Researcher: An arginine on one helix of the target, the CSON003009 protein of Culicoides sonorensis, sits among the polar and hydrophobic side chains facing a 67-residue minibinder.

The target is: MRCNTFLFGIFLIFDLSSSVNYVPFMDESGIQSCMPDKKFNRADLSNFMILTKDSQLFANGTIKILHHIQAPLQVRFTTKRRILGKWVDGEFKRFMPNFCITMRSPVESFYQATKELDKCPFEKGQEFHFDMIPVTQKDIDTTSSLLGEWKLKVAIHYTILGDMGDCFISNWEVFEE

The starting binder is: DKLAVLQRLADEVAGFVPSGIFSPADFADLIRQAAAIVENPDPDNDLSDEEFEQHVREIRAMARAAR

Computed backbone of the complex, before any changes:
């Protein structure tokens, strides 16, 4: 009992961490532009969503290329979350200095979806169709609750094309399974 | 061969002193992602020799721009 009390406490800590499954849902408003003019610049995601089915995430819909896109494709992912009625910076963020390489790497959670894009460059008028393509959720090691409302922002800089970029925003809610 | 090229590229950018937009971790991550493509070939997402060489040139160019 005495030695087992310390080991039991350690196992309880790990069990509590592993017993909480978070399930994110994208709001039905989908993906919208956060550019100043509220328009998509080089990629139109208005008919593309990440859907949740059976506690799993799927890419679904169509991405339409409005103008030429080429490497390097710099992508910055940031989050905000709502705490006590106010939006604060979320802890999840990532910078991808060349998404044209990253999207082809099988180590990424989104690889099954991004392999449908094939390769850069992308040309005006290209369309990419996604029919419930799974997006792998990675285990998240966190000491705090992830429940509640989130905003996910994806900013794209088209480095050698020299324009304003693209900005995509989507609203999410995280539930406990 | 391709993994040896990526290892040499990693050595080339090792000791990189950050002075701009990118960190050394950004390049290390990018090279690891490229190595994963080489180590896990997918017939539905085949990486040609020309595409591999283009990715290497892009990483090298980004490292030069970051100095």
């Amino acid at each position: 009992m005495r030695c087992n009390t310390f080991l039991f406490g350690i196992f309880l800590i790990f069990d509590l961490s592993s017993s909480v499954n978070y399930v994110p849902f994208m709001d039905e408003s989908g993906i919208q532009s956060c550019m100043p003019d509220k328009k998509f610049n080089r990629a139109d995601l208005s008919n593309f969503m990440i859907l949740t089915k059976d506690s799993q995430l799927f890419a679904n819909g169509t991405i339409k290329i409005l103008h030429h896109i080429q490497a390097p494709l710099q992508v910055r992912f940031t989050t905000k979350r709502r705490i006590l009625g106010k939006w604060v910076d979320g802890e999840f963020k990532r910078f991808m200095p060349n998404f044209c390489i990253t999207m082809r790497s099988p180590v990424e959670s989104f690889y099954q979806a991004t392999k449908e894009l094939d390769k850069c460059p992308f040309e005006k008028g290209q369309e990419f169709h996604f029919d419930m393509i799974p997006v792998t959720q990675k285990d998240i090691d966190t000491t705090s609750s992830l429940l509640g409302e989130w905003k996910l922002k994806v900013a794209i800089h088209y480095t050698i094309l020299g324009d304003m970029g693209d900005c995509f925003i989507s609203n999410w809610e995280v539930f406990e399974e | 061969d391709k993994l040896a090229v990526l290892q040499r590229l990693a050595d080339e950018v090792a000791g990189f002193v950050p002075s701009g937009i990118f960190s050394p971790a950004d390049f290390a991550d990018l090279i690891r992602q490229a190595a994963a493509i080489v180590e896990n070939p997918d017939p539905d997402n085949d990486l040609s020799d020309e595409e591999f060489e283009q990715h290497v040139r892009e990483i090298r160019a980004m490292a030069r721009a970051a100095r």

Modeller: Every structure and binding effect here is inferred by computation, not observed. Each round mutates the template, the best design so far. Mutated residues are the binder's, and the partners they touch are the target's.

Researcher: The first round puts alanine in place of Ile37, which rests against Arg104 and Ser105, and leucine in place of His55, which lies on Ile101. Is binding impaired?

Modeller: Yes, severely, in the prediction. No reliable pose emerges. Alanine may leave a gap against the target's helix, though the leucine could also contribute.

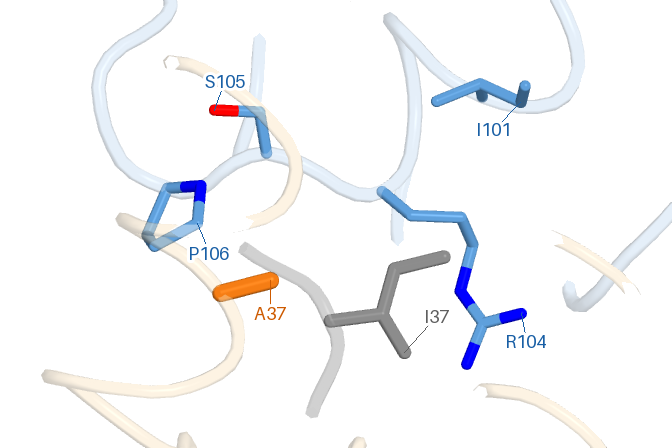
Alanine in place of Ile37 near Arg104 and Ser105, with the old side chain gray, the new one orange and target residues blue. Each close-up shows one of several predicted models, with close polar atoms joined by dashes; the text goes by what most predictions agree on, which may be fewer bonds.

Researcher: Take aspartate in place of Glu51, which forms salt bridges with Arg104 and Lys119, and valine in place of His55, on Ile101. Do they do anything to binding?

Modeller: They are predicted to weaken it greatly, leaving the placement uncertain. Aspartate keeps the charge but may fall short, and valine may cover less of Ile101.

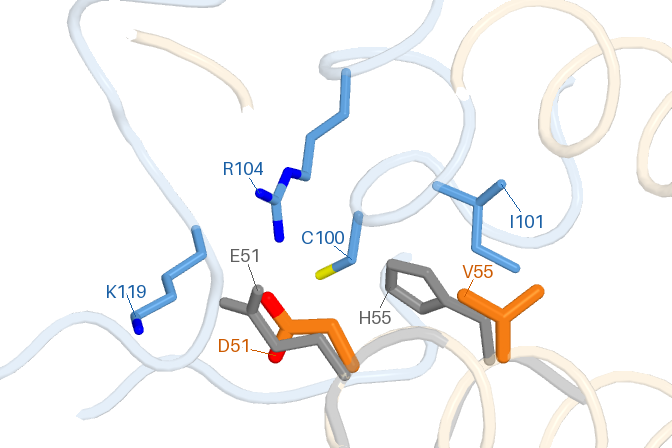
Aspartate in place of Glu51 and valine in place of His55, overlaid near Ile101, Arg104 and Lys119.

Researcher: Asp46 has a backbone hydrogen bond to Arg104, and Glu58 hydrogen-bonds to Asn98. Would alanine in place of each hurt?

Modeller: Yes, it's predicted to hurt badly, with no trustworthy pose. Alanine retains the backbone, so altered loop shape or lost negative charge is a possible cause.

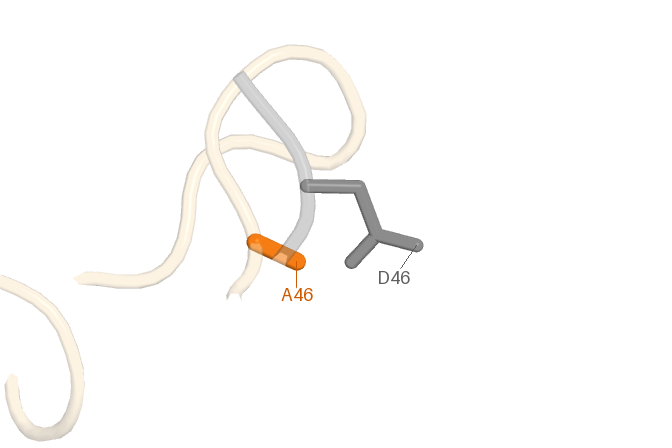
Alanine in place of Asp46, overlaid on the earlier pose.

Researcher: Next is histidine in place of Phe22, which contacts Gln74, Phe95 and Pro97, with leucine in place of Glu51, the partner of Arg104 and Lys119. Up, down or flat?

Modeller: Far down, as modelled, and the binder finds no convincing position. Histidine is probably too polar for that patch, and leucine cannot form salt bridges.

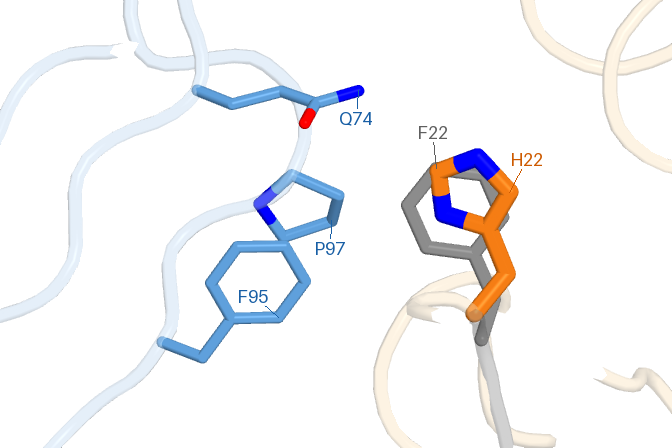
Histidine in place of Phe22, overlaid near Gln74, Phe95 and Pro97.

Researcher: Does the binder stick better with lysine in place of both Glu51, paired with Arg104 and Lys119, and Glu58, bonded to Asn98?

Modeller: No, predicted binding is much worse, without a dependable pose. Positive charge facing arginine and lysine plausibly turns attraction into repulsion.

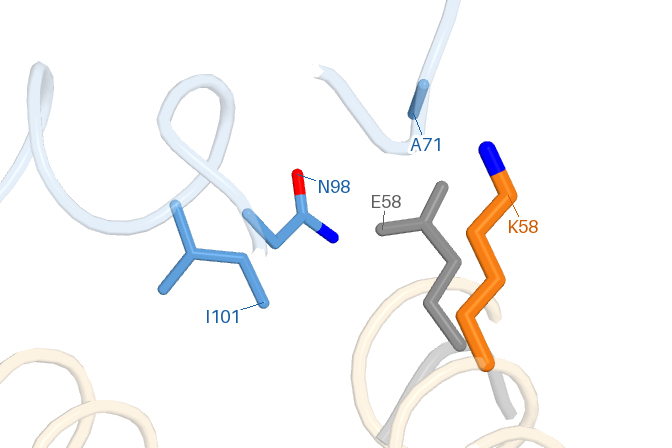
Lysine in place of Glu58, overlaid near Ala71, Asn98 and Ile101.

Researcher: Consider aspartate in place of Gln33, which hydrogen-bonds with Thr102 and Ser105, and proline in place of Asp46, whose backbone bonds to Arg104. Harmful or helpful?

Modeller: Helpful, the prediction says, so this becomes the template. Asp33 bonds to both partners and adds a salt bridge with Arg94, perhaps outweighing repulsion from nearby Glu108. Pro46 only grazes Arg104 but may stiffen its loop. The binder's Asp42 loses its links to Tyr111 and Lys115.

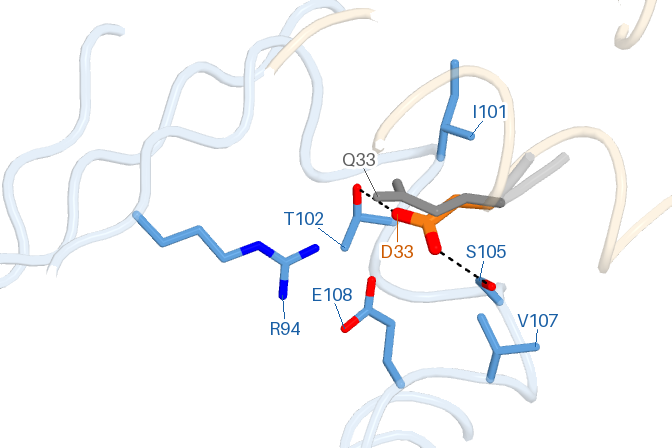
Aspartate in place of Gln33 among Arg94, Thr102, Ser105 and Glu108.

Researcher: Now tyrosine in place of Asp33, bonded to Arg94, Thr102 and Ser105, and valine in place of Ile59, which brushes Ile101. Is binding impaired?

Modeller: Yes, the expected loss is large, and the pose is unresolved. Tyrosine removes the charge and may crowd this polar spot.

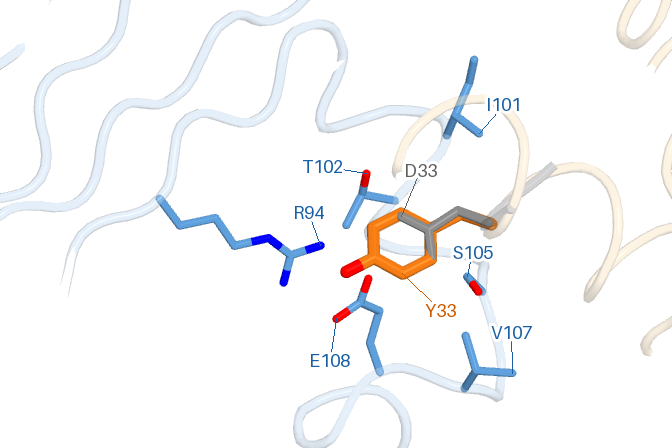
Tyrosine in place of Asp33, overlaid near Arg94, Thr102 and Ser105.

Researcher: Does anything change with threonine in place of Phe27, which leans on Pro97, and serine in place of Ala34, which just reaches Ile101?

Modeller: Yes, computed binding weakens sharply, with no credible pose. Both mutations add polarity and are less favorable in helices, so the binder's own fold may suffer along with its hydrophobic contact.

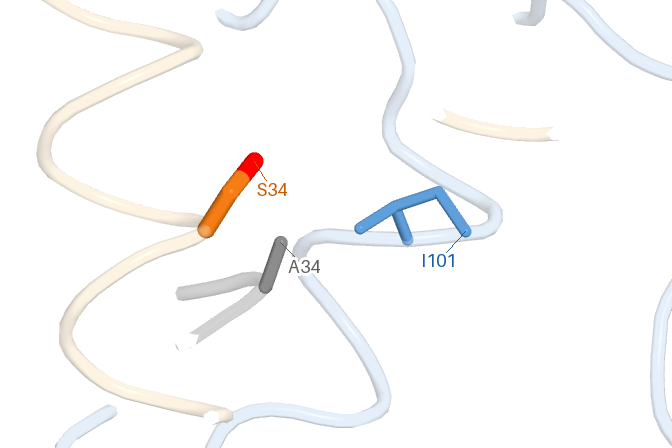
Serine in place of Ala34 beside Ile101.

Researcher: Would it hurt to have proline in place of Ile21, whose backbone bonds to Arg76, and alanine in place of Asn40, which skims Pro106?

Modeller: No, likely no real effect, and the template stays. Pro21 loses the bond and lightly touches Arg76 and Phe95, while Ala40 still skims Pro106. The binder's Asp42 regains Tyr111 and Lys115 as other contacts lapse, so the changes may cancel.

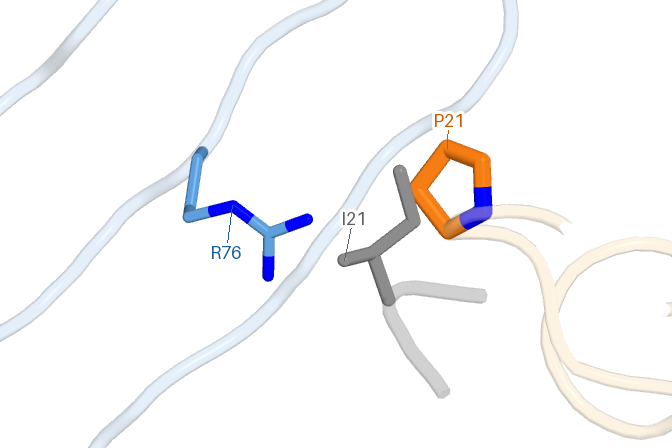
Proline in place of Ile21 beside Arg76.

Researcher: Leu30 covers Pro97, Asn98 and Ile101, while Ile37 covers Ile101, Arg104 and Ser105. Up, down or flat with methionine in place of Leu30 and serine in place of Ile37?

Modeller: Down, by prediction. Met30 keeps the same partners, but Ser37 trades its packing for a hydrogen bond to Arg104's backbone, and the binder's Asp33 loses Arg94. That bond seems a poor substitute for hydrophobic bulk.

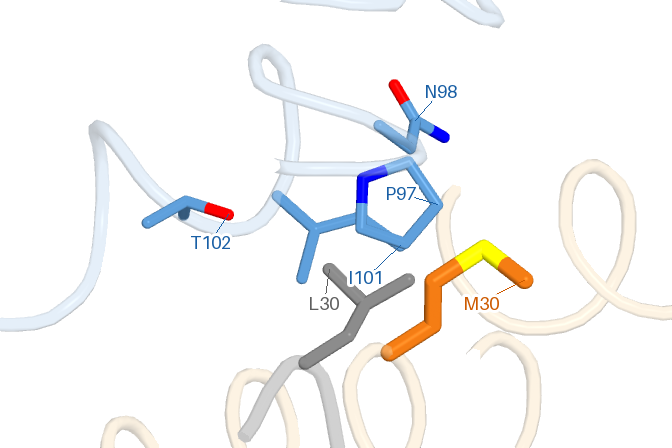
Methionine in place of Leu30 near Pro97, Asn98 and Ile101.

Researcher: Does the binder hold better with glutamate in place of Asp33, the partner of Arg94, Thr102 and Ser105, and glutamine in place of Met62, which sits on Pro97?

Modeller: No, modelled binding is far worse, and no firm pose appears. The longer acid may overshoot its partners, or glutamine may be too polar against proline.

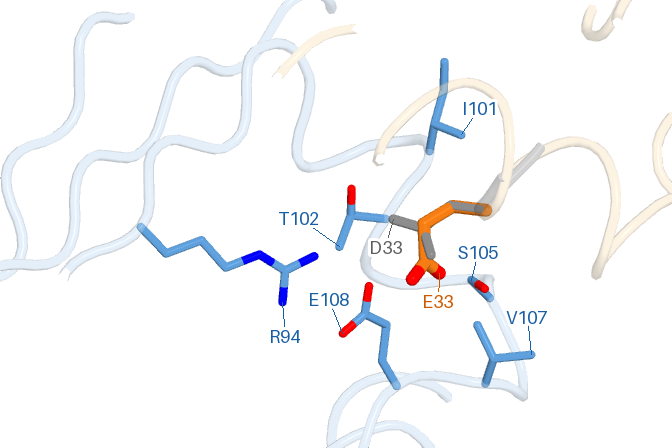
Glutamate in place of Asp33, overlaid near Arg94, Ser105 and Glu108.

Researcher: What about glycine in place of Asn45, which hydrogen-bonds with Arg104 and Asp118, and phenylalanine in place of Leu47, at the fringe of Arg104? Harmful or helpful?

Modeller: Harmful, as computed. Gly45 keeps the backbone bond to Arg104 but loses Asp118, and Phe47 hardly reaches Ile101 and Arg104. The loop probably sacrifices polar contacts and rigidity for little extra packing.

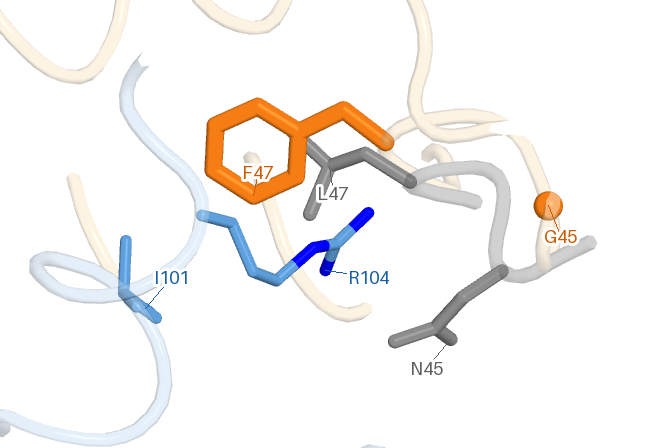
Glycine in place of Asn45 and phenylalanine in place of Leu47 near Ile101 and Arg104.

Researcher: Is binding impaired by glutamate in place of Leu47, which grazes Arg104, and asparagine in place of Glu51, which salt-bridges to it?

Modeller: Yes, heavily, in the model, and the pose is doubtful. An acid at 47 apparently cannot stand in for one at 51, and losing leucine may also unsettle the binder.

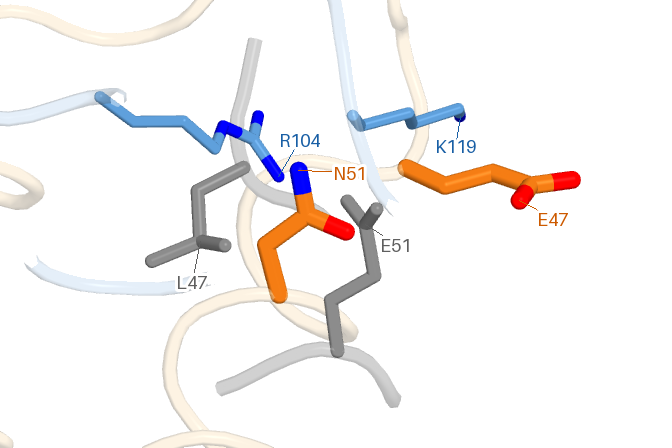
Glutamate in place of Leu47 and asparagine in place of Glu51, overlaid near Arg104 and Lys119.

Researcher: Take phenylalanine in place of His55, on Ile101, and aspartate in place of Glu58, bonded to Asn98. Do they affect binding at all?

Modeller: Yes, they are predicted to strengthen it, and both enter the template. Phe55 lies on Ile101, Asp58 only brushes Ala71 and Asn98, and the binder's Ile21 and Phe22 gain Leu161. A broad nonpolar ring may suit Ile101, given that the leucine and valine variants fared poorly, but none of these mutations came alone.

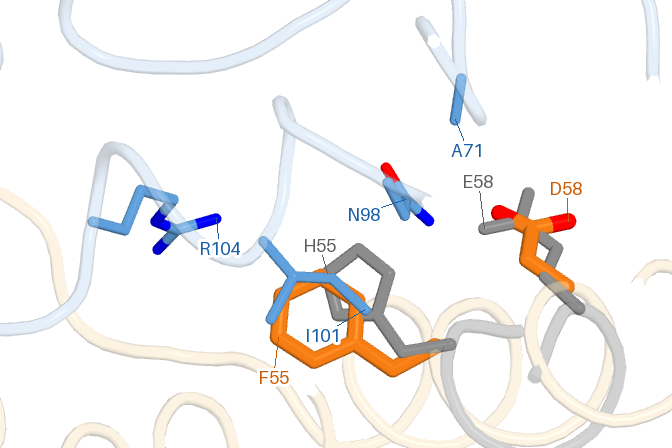
Phenylalanine in place of His55 and aspartate in place of Glu58 near Asn98 and Ile101.

Researcher: Would it hurt to put isoleucine in place of Phe22, now on Phe95 and Leu161, and glutamate in place of Ala25, which has no lasting target contact?

Modeller: No, it should help, and the template takes both. Ile22 adds Pro97 to those partners, suggesting a snugger hydrophobic fit, and the binder's Asp42 recovers Tyr111 and Lys115. Glu25 makes no stable contact, so its contribution is unclear.

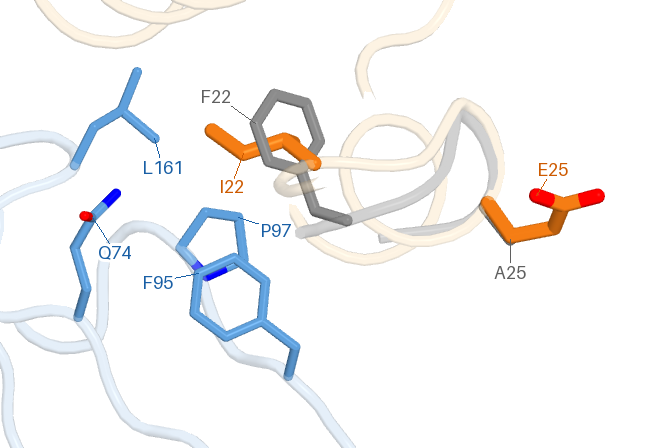
Isoleucine in place of Phe22 and glutamate in place of Ala25, with Phe95, Pro97 and Leu161.

Researcher: Next, tyrosine in place of Asp33, paired with Arg94, and tryptophan in place of Glu51, paired with Arg104 and Lys119. Up, down or flat?

Modeller: Steeply down, the prediction says. The binder shifts: Tyr33 hydrogen-bonds to Ser105 and Glu108, Trp51 lies against Arg104 and Ser105, and Ile22 leaves Phe95 and Pro97. The rings' new contacts apparently cannot repay the lost salt bridges.

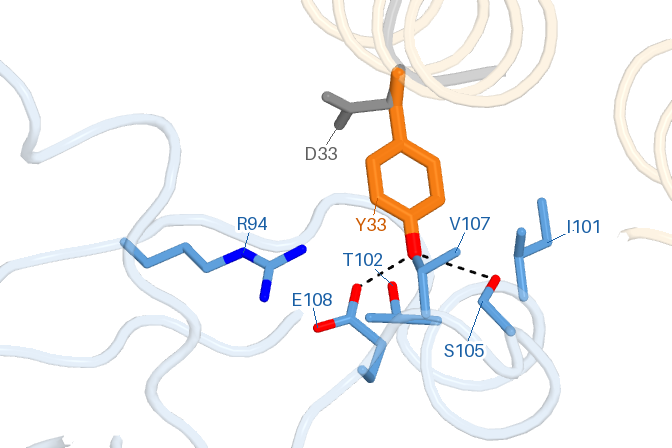
Tyrosine in place of Asp33 near Arg94, Ser105 and Glu108.

Researcher: Does the binder stick better with serine in place of Asp33, bonded to Arg94, Thr102 and Ser105, and proline in place of Ile37, resting on Arg104 and Ser105?

Modeller: No, binding is expected to be much worse. The binder moves, bringing Ser33 onto Pro97 and Pro37 onto Phe95. Serine lacks the charge, and proline probably distorts the helix.

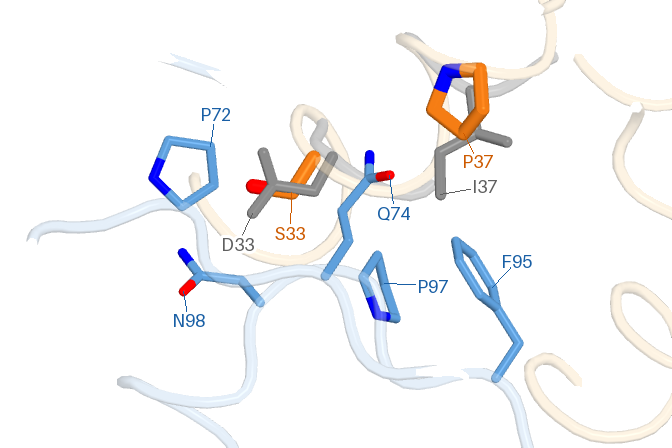
Serine in place of Asp33 and proline in place of Ile37 near Phe95 and Pro97.

Researcher: Which design comes out best?

Modeller: The one carrying Ile22, Glu25, Asp33, Pro46, Phe55 and Asp58. It is predicted to bind far better than the start, with a confidently modelled interface.

Its sequence is: DKLAVLQRLADEVAGFVPSGIISPEDFADLIRDAAAIVENPDPDNPLSDEEFEQFVRDIRAMARAAR

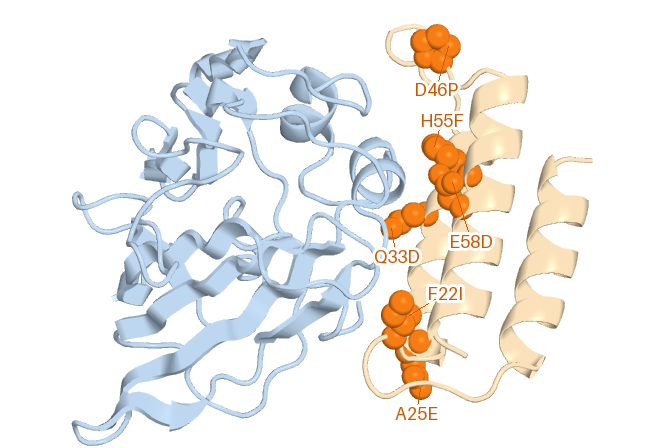
The final complex, with the target pale blue, the binder pale orange and the mutated side chains as orange spheres.

Researcher: What does this target want from a binder?

Modeller: The predictions favor well-placed acids around a hydrophobic center, though paired mutations make individual credit tentative. The binder's Asp33 meets the target's Arg94, Thr102 and Ser105, and its Glu51 meets Arg104 and Lys119. Length seems to matter, since variants exchanging aspartate and glutamate at either position fared badly. In the binder's loop, Asp42 and Asp44 also pair with the target's Lys115.

For packing, they favor Leu30, Phe55 and Ile59 over the target's Ile101, Ile37 against its Arg104 and Ser105, Met62 on its Pro97, and Ile22 against its Phe95, Pro97 and Leu161. They disfavor neutral or positive replacements for the acids at 33 and 51, small residues or proline at 37, and polar side chains at the hydrophobic contacts.